# Mutating a minibinder against mannose-1-phosphate guanylyltransferase

Target, mannose-1-phosphate guanylyltransferase from Pseudomonadota: MKAMILAAGLGQRMLPLTEHTPKPLLQVGGQSLIEWQIRRLAAAGIDDIVINLHHHGSQIEQALGSGERYGVRLAFSHEAERLETAGGIIKALPLLGEAPFVLTNADVWTDYDYSRLAEIAAQLSSVRLAHLVLVADAPHNPRGDFALDSQGLLHADGERKLTYAGVSLLHPALFTGMTEGFRPLAPLLRQAMDRLQVTGEHFAGQWHDIGTPERLRALDERLSAG

Starting binder, 88 residues: DDEEDEAEDAEVINRFFSLPSSGGSPNSRMQNLDQLTPSERQELIESVERVLEAMEEYASAGDDPEERRALRRYVRAPLEYLVDFLAQ

Predicted complex (target, then binder):
């Protein structure tokens, strides 16, 4: 099973930290944000990883290399212009192949066990297109993104919406017939939810979306203390 | 290629500013904003937010011409998406 790490963002909200260092390379607990993700994927036996990069993303590629020191193979998908999440995935499909793949954000720190998604992958098909990991404690998104029902299906509307954690399992059939270019992922997921093709789970462990320097520092202090 | 990029930018900009007065068919989302589904309304909100984020990034750029040119294309894509969404 392959994974894709989303690393094409510019990190403007992290200024001045990102003036000379791409956000995925910012350090927390002795490792960069993206290295935490790579090592957690590797620990789950997911060792074939695609990373998308914006046109100035060469520092990330230079820092990570081929992935040998992490026990993985890294492939890089260079994006000359903004494609958004689904656009980046569609461009990377030749590298990702035809099987379900893990999708994760480079700027999320979590102790989620990615081996759970490997177990779920056999249940995905042309009619079960995605499985999303959701969290309850997202103070910067109080409305939430999606509602999870008692059957494990996700809905675009509903009571008690949870926040998408930036961790999912996607089937390539979600993108069937779509051309390259700028394309957000959320509308595709909502359309699939309307057809009852998206499942999810509530993750109660540690999850941190690193959107500001203050949040990065807070996490770094916690990891150093413990 | 500079001339081609400039022509593409102008086309998207002209389409955007034409939407209120001549945009799309009578059944387009722009002509029927009060009838958007909840999912369509969320997509509209998200599309506007992407344009605003890209504009903030462009406004924060330094004077490096290569960087500013790359960021200009960075704004064009989300704006074109918003225009296409509203025109359909």
């Amino acid at each position: 099973m392959k994974a894709m790490i989303l690393a094409a963002g510019l990190g403007q909200r992290m200024l001045p930290l990102t003036e000379h260092t791409p956000k995925p390379l910012l350090q927390v607990g002795g490792q960069s944000l993206i290295e935490w993700q790579i090592r957690r994927l590797a620990a789950a036996g997911i060792d074939d990883i695609v990373i998308n990069l914006h046109h100035h993303g060469s520092q990330i590629e230079q820092a990570l290399g081929s992935g040998e020191r992490y026990g993985v193979r890294l492939a890089f998908s260079h994006e000359a212009e903004r494609l958004e999440t689904a656009g980046g995935i569609i461009k990377a499909l030749p590298l990702l192949g035809e099987a379900p793949f893990v999708l994760t954000n480079a700027d999320v720190w979590t102790d989620y066990d990615y081996s759970r998604l490997a177990e779920i992958a056999a249940q995905l098909s042309s009619v079960r297109l995605a499985h999303l990991v959701l969290v309850a404690d997202a103070p910067h998104n109080p409305r939430g993104d999606f509602a999870l029902d008692s059957q494990g299906l996700l809905h675009a509307d509903g009571e008690r919406k949870l926040t998408y954690a930036g961790v999912s399992l996607l089937h390539p059939a979600l993108f069937t017939g779509m051309t390259e270019g700028f394309r957000p992922l959320a509308p595709l997921l909502r359309q699939a939810m309307d057809r009852l093709q998206v499942t999810g789970e509530h993750f109660a462990g540690q999850w941190h979306d690193i959107g500001t320097p203050e949040r990065l520092r807070a996490l770094d202090e916690r990891l150093s203390a413990g | 290629d500079d001339e081609e990029d400039e022509a593409e930018d102008a086309e998207v900009i002209n389409r955007f500013f034409s939407l209120p007065s001549s945009g799309g068919s009578p059944n387009s989302r722009m002509q029927n904003l009060d009838q958007l589904t909840p999912s369509e309304r969320q997509e509209l909100i998200e599309s506007v937010e992407r344009v605003l984020e890209a504009m903030e990034e462009y406004a924060s750029a330094g004077d490096d011409p290569e960087e500013r040119r790359a960021l200009r294309r960075y704004v064009r894509a989300p704006l074109e998406y918003l225009v296409d969404f509203l025109a359909q």

The site combines target loops, including Arg82, Glu84, Phe182 and Pro184, with helical residues such as Gln12, Pro187 and Arg190. The binder meets it through helices 2 and 3. Every structure and outcome here is predicted, and none is measured.

Each candidate mutates the reference, the best binder so far, and is compared with it.

## Candidate 1

Problem: Binder Pro78, in helix 3, packs against target Phe182. Is predicted binding preserved, improved or reduced following P78A?

Solution: Improved, and P78A enters the reference. Ala78 only grazes Phe182, but binder Ser39 gains contacts with target Arg190 and Asp194, and binder Arg50 forms a salt bridge with target Glu84. Contacts with target His55 and Leu10 lapse. Removing proline probably lets the helix settle better.

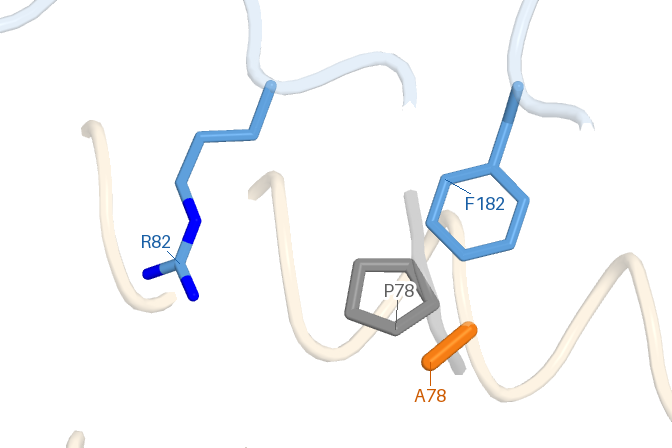
P78A near target Arg82 and Phe182, with the old side chain gray, the new one orange and target residues blue. These views use one predicted model apiece and draw its polar contacts as dashes; the text goes by what most predictions agree on, which may be fewer bonds.

## Candidate 2

Problem: Binder Tyr81, in helix 3, rests on target Phe182 and Pro184. Would modelled binding be better or worse after Y81W?

Solution: Neither; it should be similar. Tryptophan keeps both contacts and adds target Arg183, while binder Arg50 loses its salt bridge. Either ring apparently covers this patch adequately.

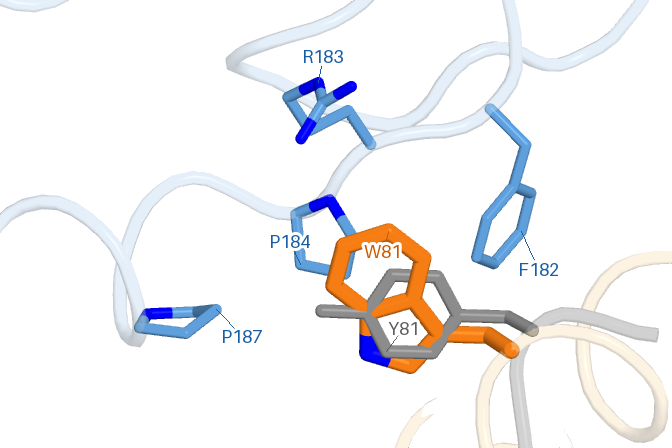
Y81W beside target Phe182, Arg183 and Pro184.

## Candidate 3

Problem: Binder Arg50 (helix 2) and Tyr74 (helix 3) both contact target Glu84 and Phe182, while binder Glu57 meets target Gln12 and Arg82. Rate the predicted effect of R50A/E57D/Y74Q.

Solution: Very harmful, most likely. Asp57 keeps both partners, but Ala50 hardly reaches Phe182 and Gln74 touches only Arg82. Lost packing and polar bonds around Glu84 may explain the drop, though no mutation is isolated.

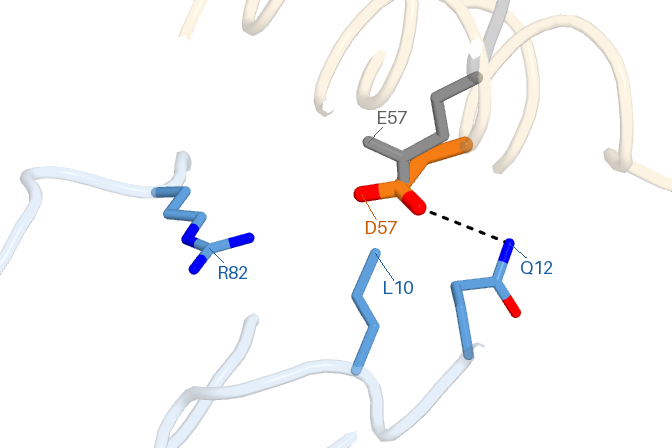
E57D with target Leu10, Gln12 and Arg82.

## Candidate 4

Problem: Binder Arg50 and Glu57 form salt bridges with target Glu84 and Arg82, and binder Tyr81 covers target Phe182 and Pro184. Does R50Q/E57Q/Y81S make a better predicted binder?

Solution: No, a far worse one, with no reliable placement on the target. Removing two charges and a ring together plausibly leaves too little to anchor it.

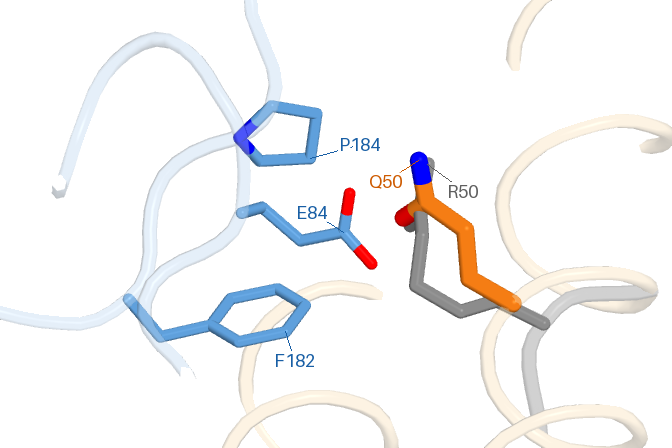
R50Q with target Glu84, Phe182 and Pro184.

## Candidate 5

Problem: Binder Ala77, in helix 3, touches target Phe182. Classify A77P as affinity-enhancing, affinity-reducing or neutral in the model.

Solution: Strongly affinity-reducing. Pro77 still meets Phe182, but despite some new contacts elsewhere, binder Ser39 loses its partners and Arg50 its salt bridge. Proline cannot donate a backbone hydrogen bond and probably distorts the helix.

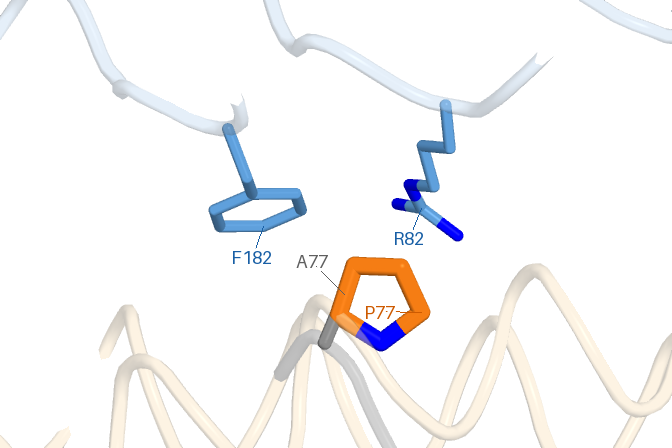
A77P near target Arg82 and Phe182.

## Candidate 6

Problem: Binder Glu46, in helix 2, forms a salt bridge with target Arg190. Is predicted binding gained or reduced with E46D?

Solution: Neither; it is about unchanged. Aspartate keeps the bridge, and binder Glu43 adds another to Arg190. Either acid seems long enough.

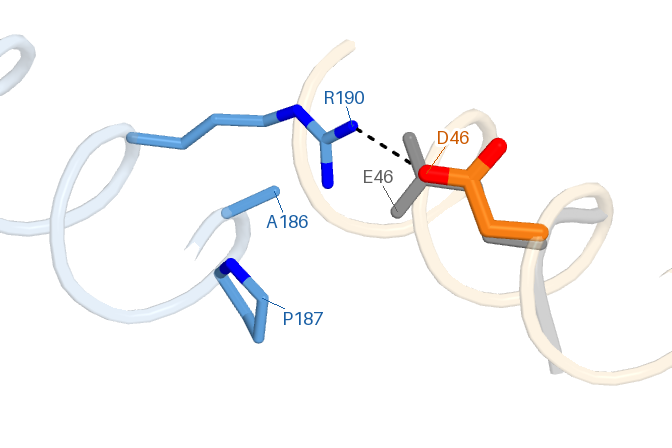
E46D near target Pro187 and Arg190.

## Candidate 7

Problem: Binder Ala77 lies against target Phe182. Is computed binding preserved, improved or reduced following A77Q?

Solution: Preserved. Glutamine keeps that contact and finds no other, suggesting room for a longer, helix-compatible side chain.

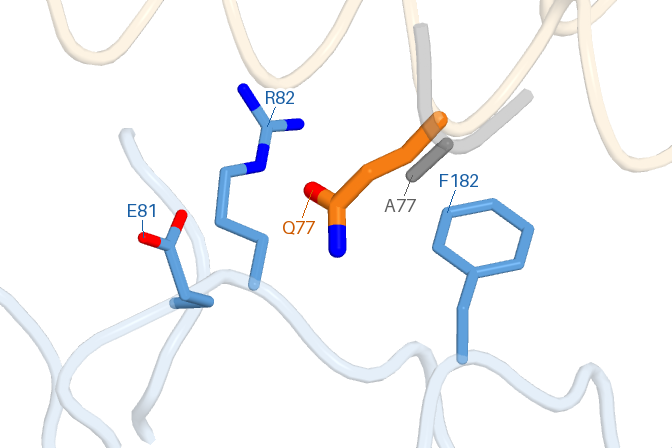
A77Q with target Glu81, Arg82 and Phe182.

## Candidate 8

Problem: Binder Ser39, in helix 2, hydrogen-bonds to target Asp194, while binder Tyr74 and Tyr81 both touch target Phe182. Would predicted binding be better or worse after S39W/Y74Q/Y81F?

Solution: Much worse, apparently, and no dependable pose emerges. Tryptophan may crowd the target helix, and glutamine removes a ring, but the three effects cannot be separated.

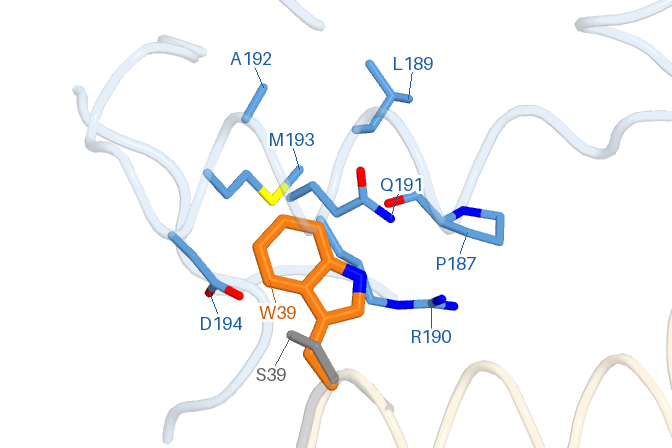
S39W overlaid on the reference pose, near target Arg190 and Asp194.

## Candidate 9

Problem: Binder Ala77 has target Phe182 as its only partner. Rate A77M for its expected effect on binding.

Solution: Neutral, most likely. Methionine keeps Phe182, and both it and binder Arg73 reach target Glu81. Brushing a charged residue probably offers little hydrophobic reward.

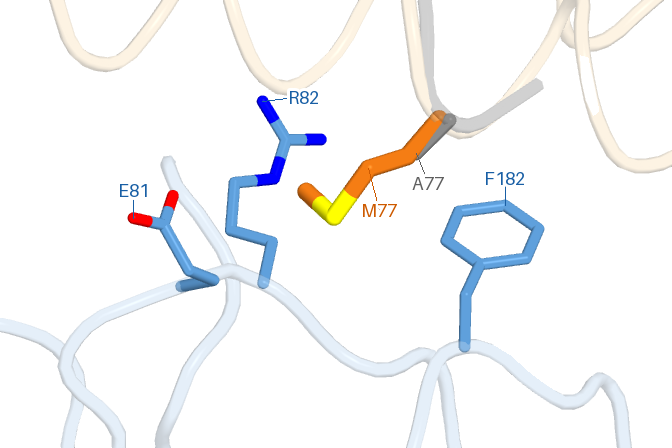
A77M with target Glu81, Arg82 and Phe182.

## Candidate 10

Problem: Binder Ser60 (helix 2) and Ala70 (helix 3) lack steady target contacts, and binder Leu71 just grazes target Arg82. Does S60D/A70D/L71K make a better predicted binder?

Solution: Yes, and all three join the reference. Asp70 hydrogen-bonds to target His54 and Lys71 to target Gln12, which Asp60 skims and binder Glu57 no longer packs against. Polar side chains seem to suit this polar edge, though the credit cannot be divided.

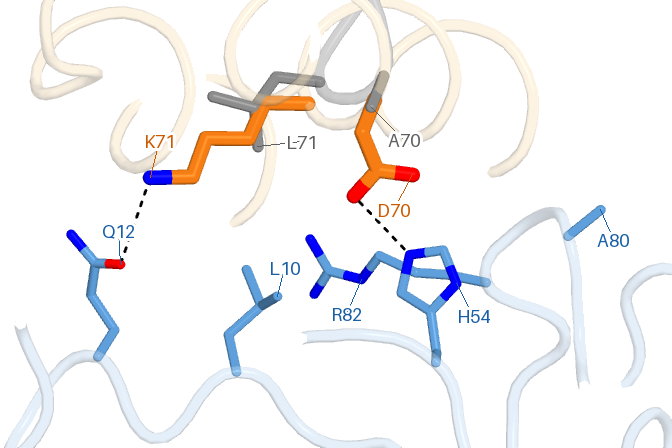
A70D/L71K with target Gln12, His54 and Arg82.

## Candidate 11

Problem: Binder Ala77, Ala78 and Tyr81 surround target Phe182, with Tyr81 also on target Pro184. Classify the predicted effect of A77E/A78Y/Y81N on affinity.

Solution: Strongly affinity-reducing. Tyr78 hydrogen-bonds to target Glu84, but binder Arg50 loses that partner and Asn81 misses Pro184. New salt bridges elsewhere do not compensate. Displacing Arg50 and removing the ring at 81 may both contribute.

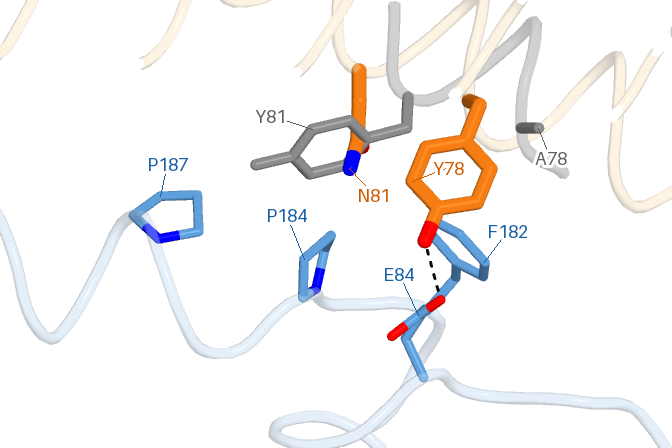
A78Y/Y81N with target Glu84, Phe182 and Pro184.

## Candidate 12

Problem: Binder Phe17, in helix 1, makes no lasting target contact. Is modelled binding gained or reduced with F17A?

Solution: Neither. Alanine also makes none, presumably because the position lies outside the interface.

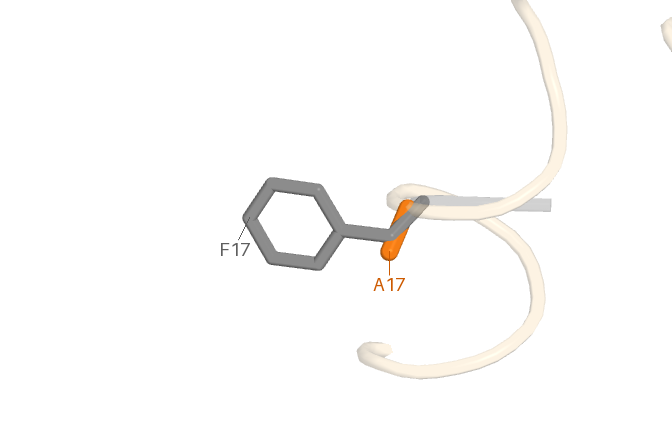
F17A, with no target residue close enough to draw.

## Candidate 13

Problem: Binder Arg50 contacts target Glu84, Phe182 and Pro184, binder Ala77 touches target Phe182, and binder Asp84 has no steady partner. Is predicted binding preserved, improved or reduced following R50I/A77G/D84E?

Solution: Reduced. Ile50 keeps Phe182 and Pro184 but loses target Glu84, Gly77 scarcely reaches Phe182, and the binder's new Glu84 remains unengaged. The lost contacts and glycine's poor fit in helices are both plausible causes.

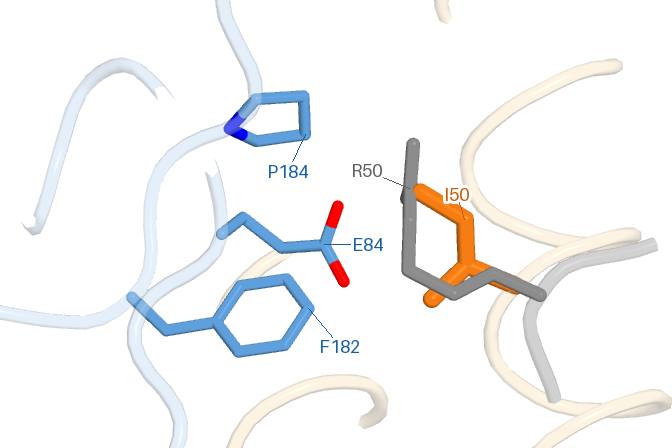
R50I with target Glu84, Phe182 and Pro184.

## Candidate 14

Problem: Binder Asn14, in helix 1, has no regular target partner. Would computed binding be better or worse after N14Q?

Solution: Neither; it should be similar. The longer amide likewise finds no partner.

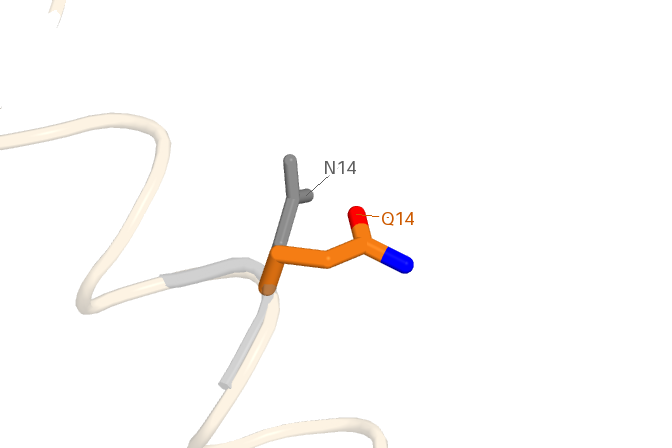
N14Q, with no target residue in range.

## Candidate 15

Problem: Binder Gln88, in the terminal loop, makes no persistent target contact. Rate the predicted effect of Q88N.

Solution: Neutral, most likely. Asparagine offers similar chemistry and also stays clear of the target.

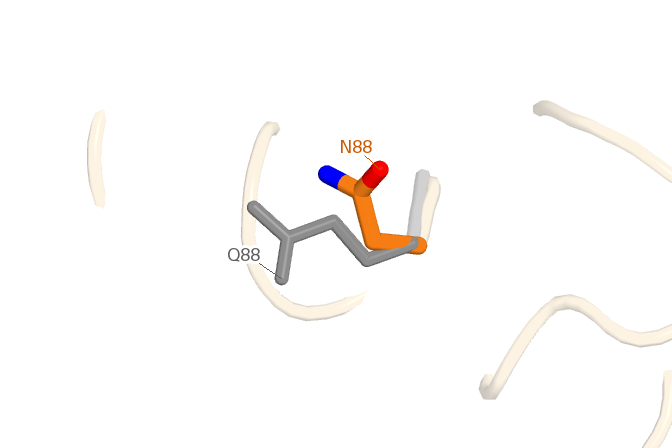
Q88N, too far from the target for any of its residues to appear.

## Candidate 16

Problem: Binder Gln42, in helix 2, leans on target Arg190, while binder Ala77 and Tyr81 meet target Phe182. Does Q42I/A77I/Y81E make a better predicted binder?

Solution: No, a far worse one, whose position is uncertain. Putting an acid against a nonpolar patch is a likely liability, although either isoleucine could contribute.

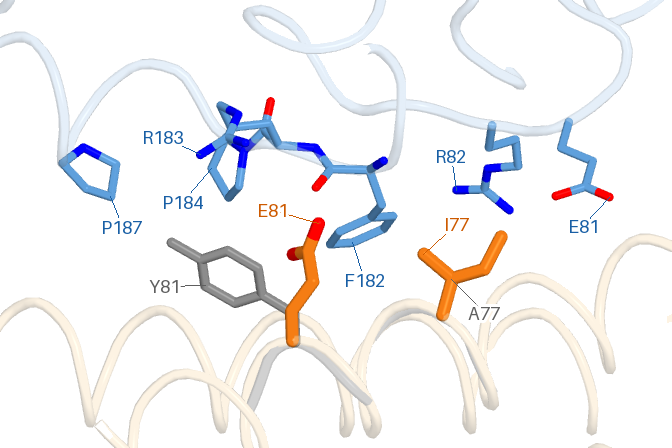
A77I/Y81E overlaid on the reference pose, near target Phe182 and Pro184.

## Candidate 17

Problem: Binder Ala54, in helix 2, has no consistent target contact. Classify A54S as affinity-enhancing, affinity-reducing or neutral in the model.

Solution: Neutral. Serine gains no partner, and binder Arg50 loses packing against target Glu84 at no evident cost. The small hydroxyl seems tolerated.

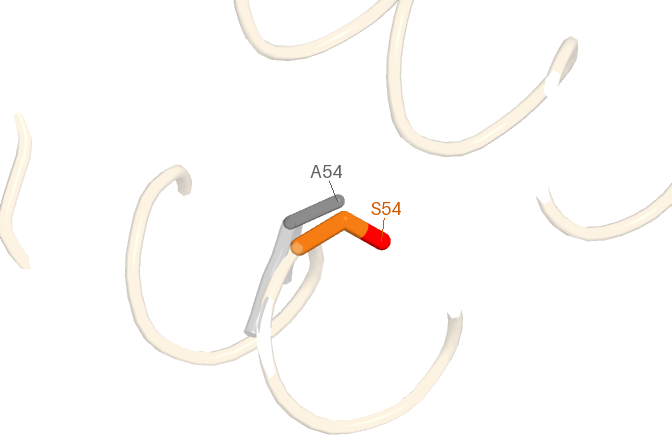
A54S, with no target residue near enough to show.

## Candidate 18

Problem: Binder Tyr74 packs against target Arg82, Glu84 and Phe182, and hydrogen-bonds to Glu84. Is predicted binding gained or reduced with Y74F?

Solution: Neither; it is essentially unchanged. Phenylalanine loses the hydrogen bond but keeps all the packing, suggesting that the ring matters more than the hydroxyl.

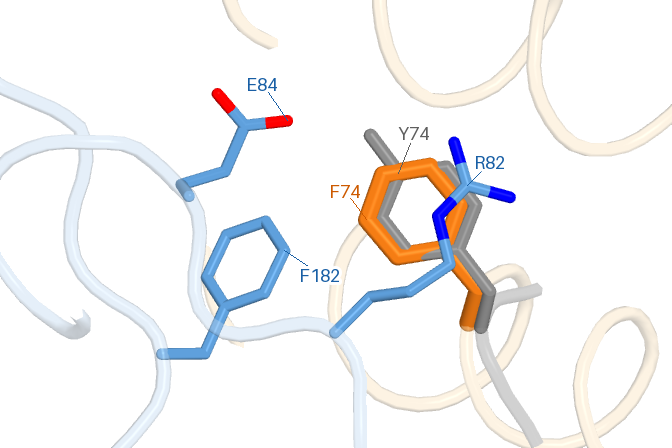
Y74F with target Arg82, Glu84 and Phe182.

## The resulting design

The best design is candidate 10, carrying S60D/A70D/L71K and the earlier P78A. It is predicted to bind far better than the starting binder, with a confidently modelled interface.

Final sequence: DDEEDEAEDAEVINRFFSLPSSGGSPNSRMQNLDQLTPSERQELIESVERVLEAMEEYADAGDDPEERRDKRRYVRAALEYLVDFLAQ

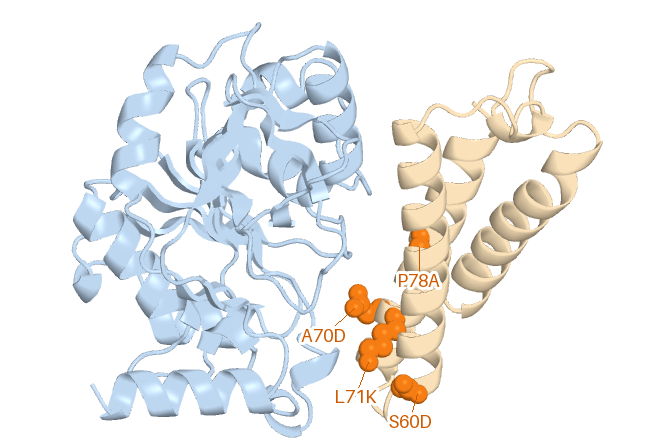
The final complex, with the target pale blue, the binder pale orange and side chains that differ from the start as orange spheres.

## What this target wants

The predictions favor a cluster of binder Arg50, Tyr74, Ala77 and Tyr81 around target Phe182, extending to Glu84 and Pro184. Position 74 accepts phenylalanine and 81 accepts tryptophan. Position 77 takes alanine, glutamine or methionine, and 78 does better with alanine than proline.

Around this center, the models favor polar partners. Binder Ser39 meets target Asp194, an acid at binder position 46 pairs with target Arg190, and binder Glu57 pairs with target Arg82. Binder Asp70 and Lys71, introduced together with Asp60, hydrogen-bond to target His54 and Gln12.

The predictions argue against proline at 77 or 78. They also advise caution in replacing Arg50 or removing the rings at 74 and 81, although that evidence comes only from combined mutations.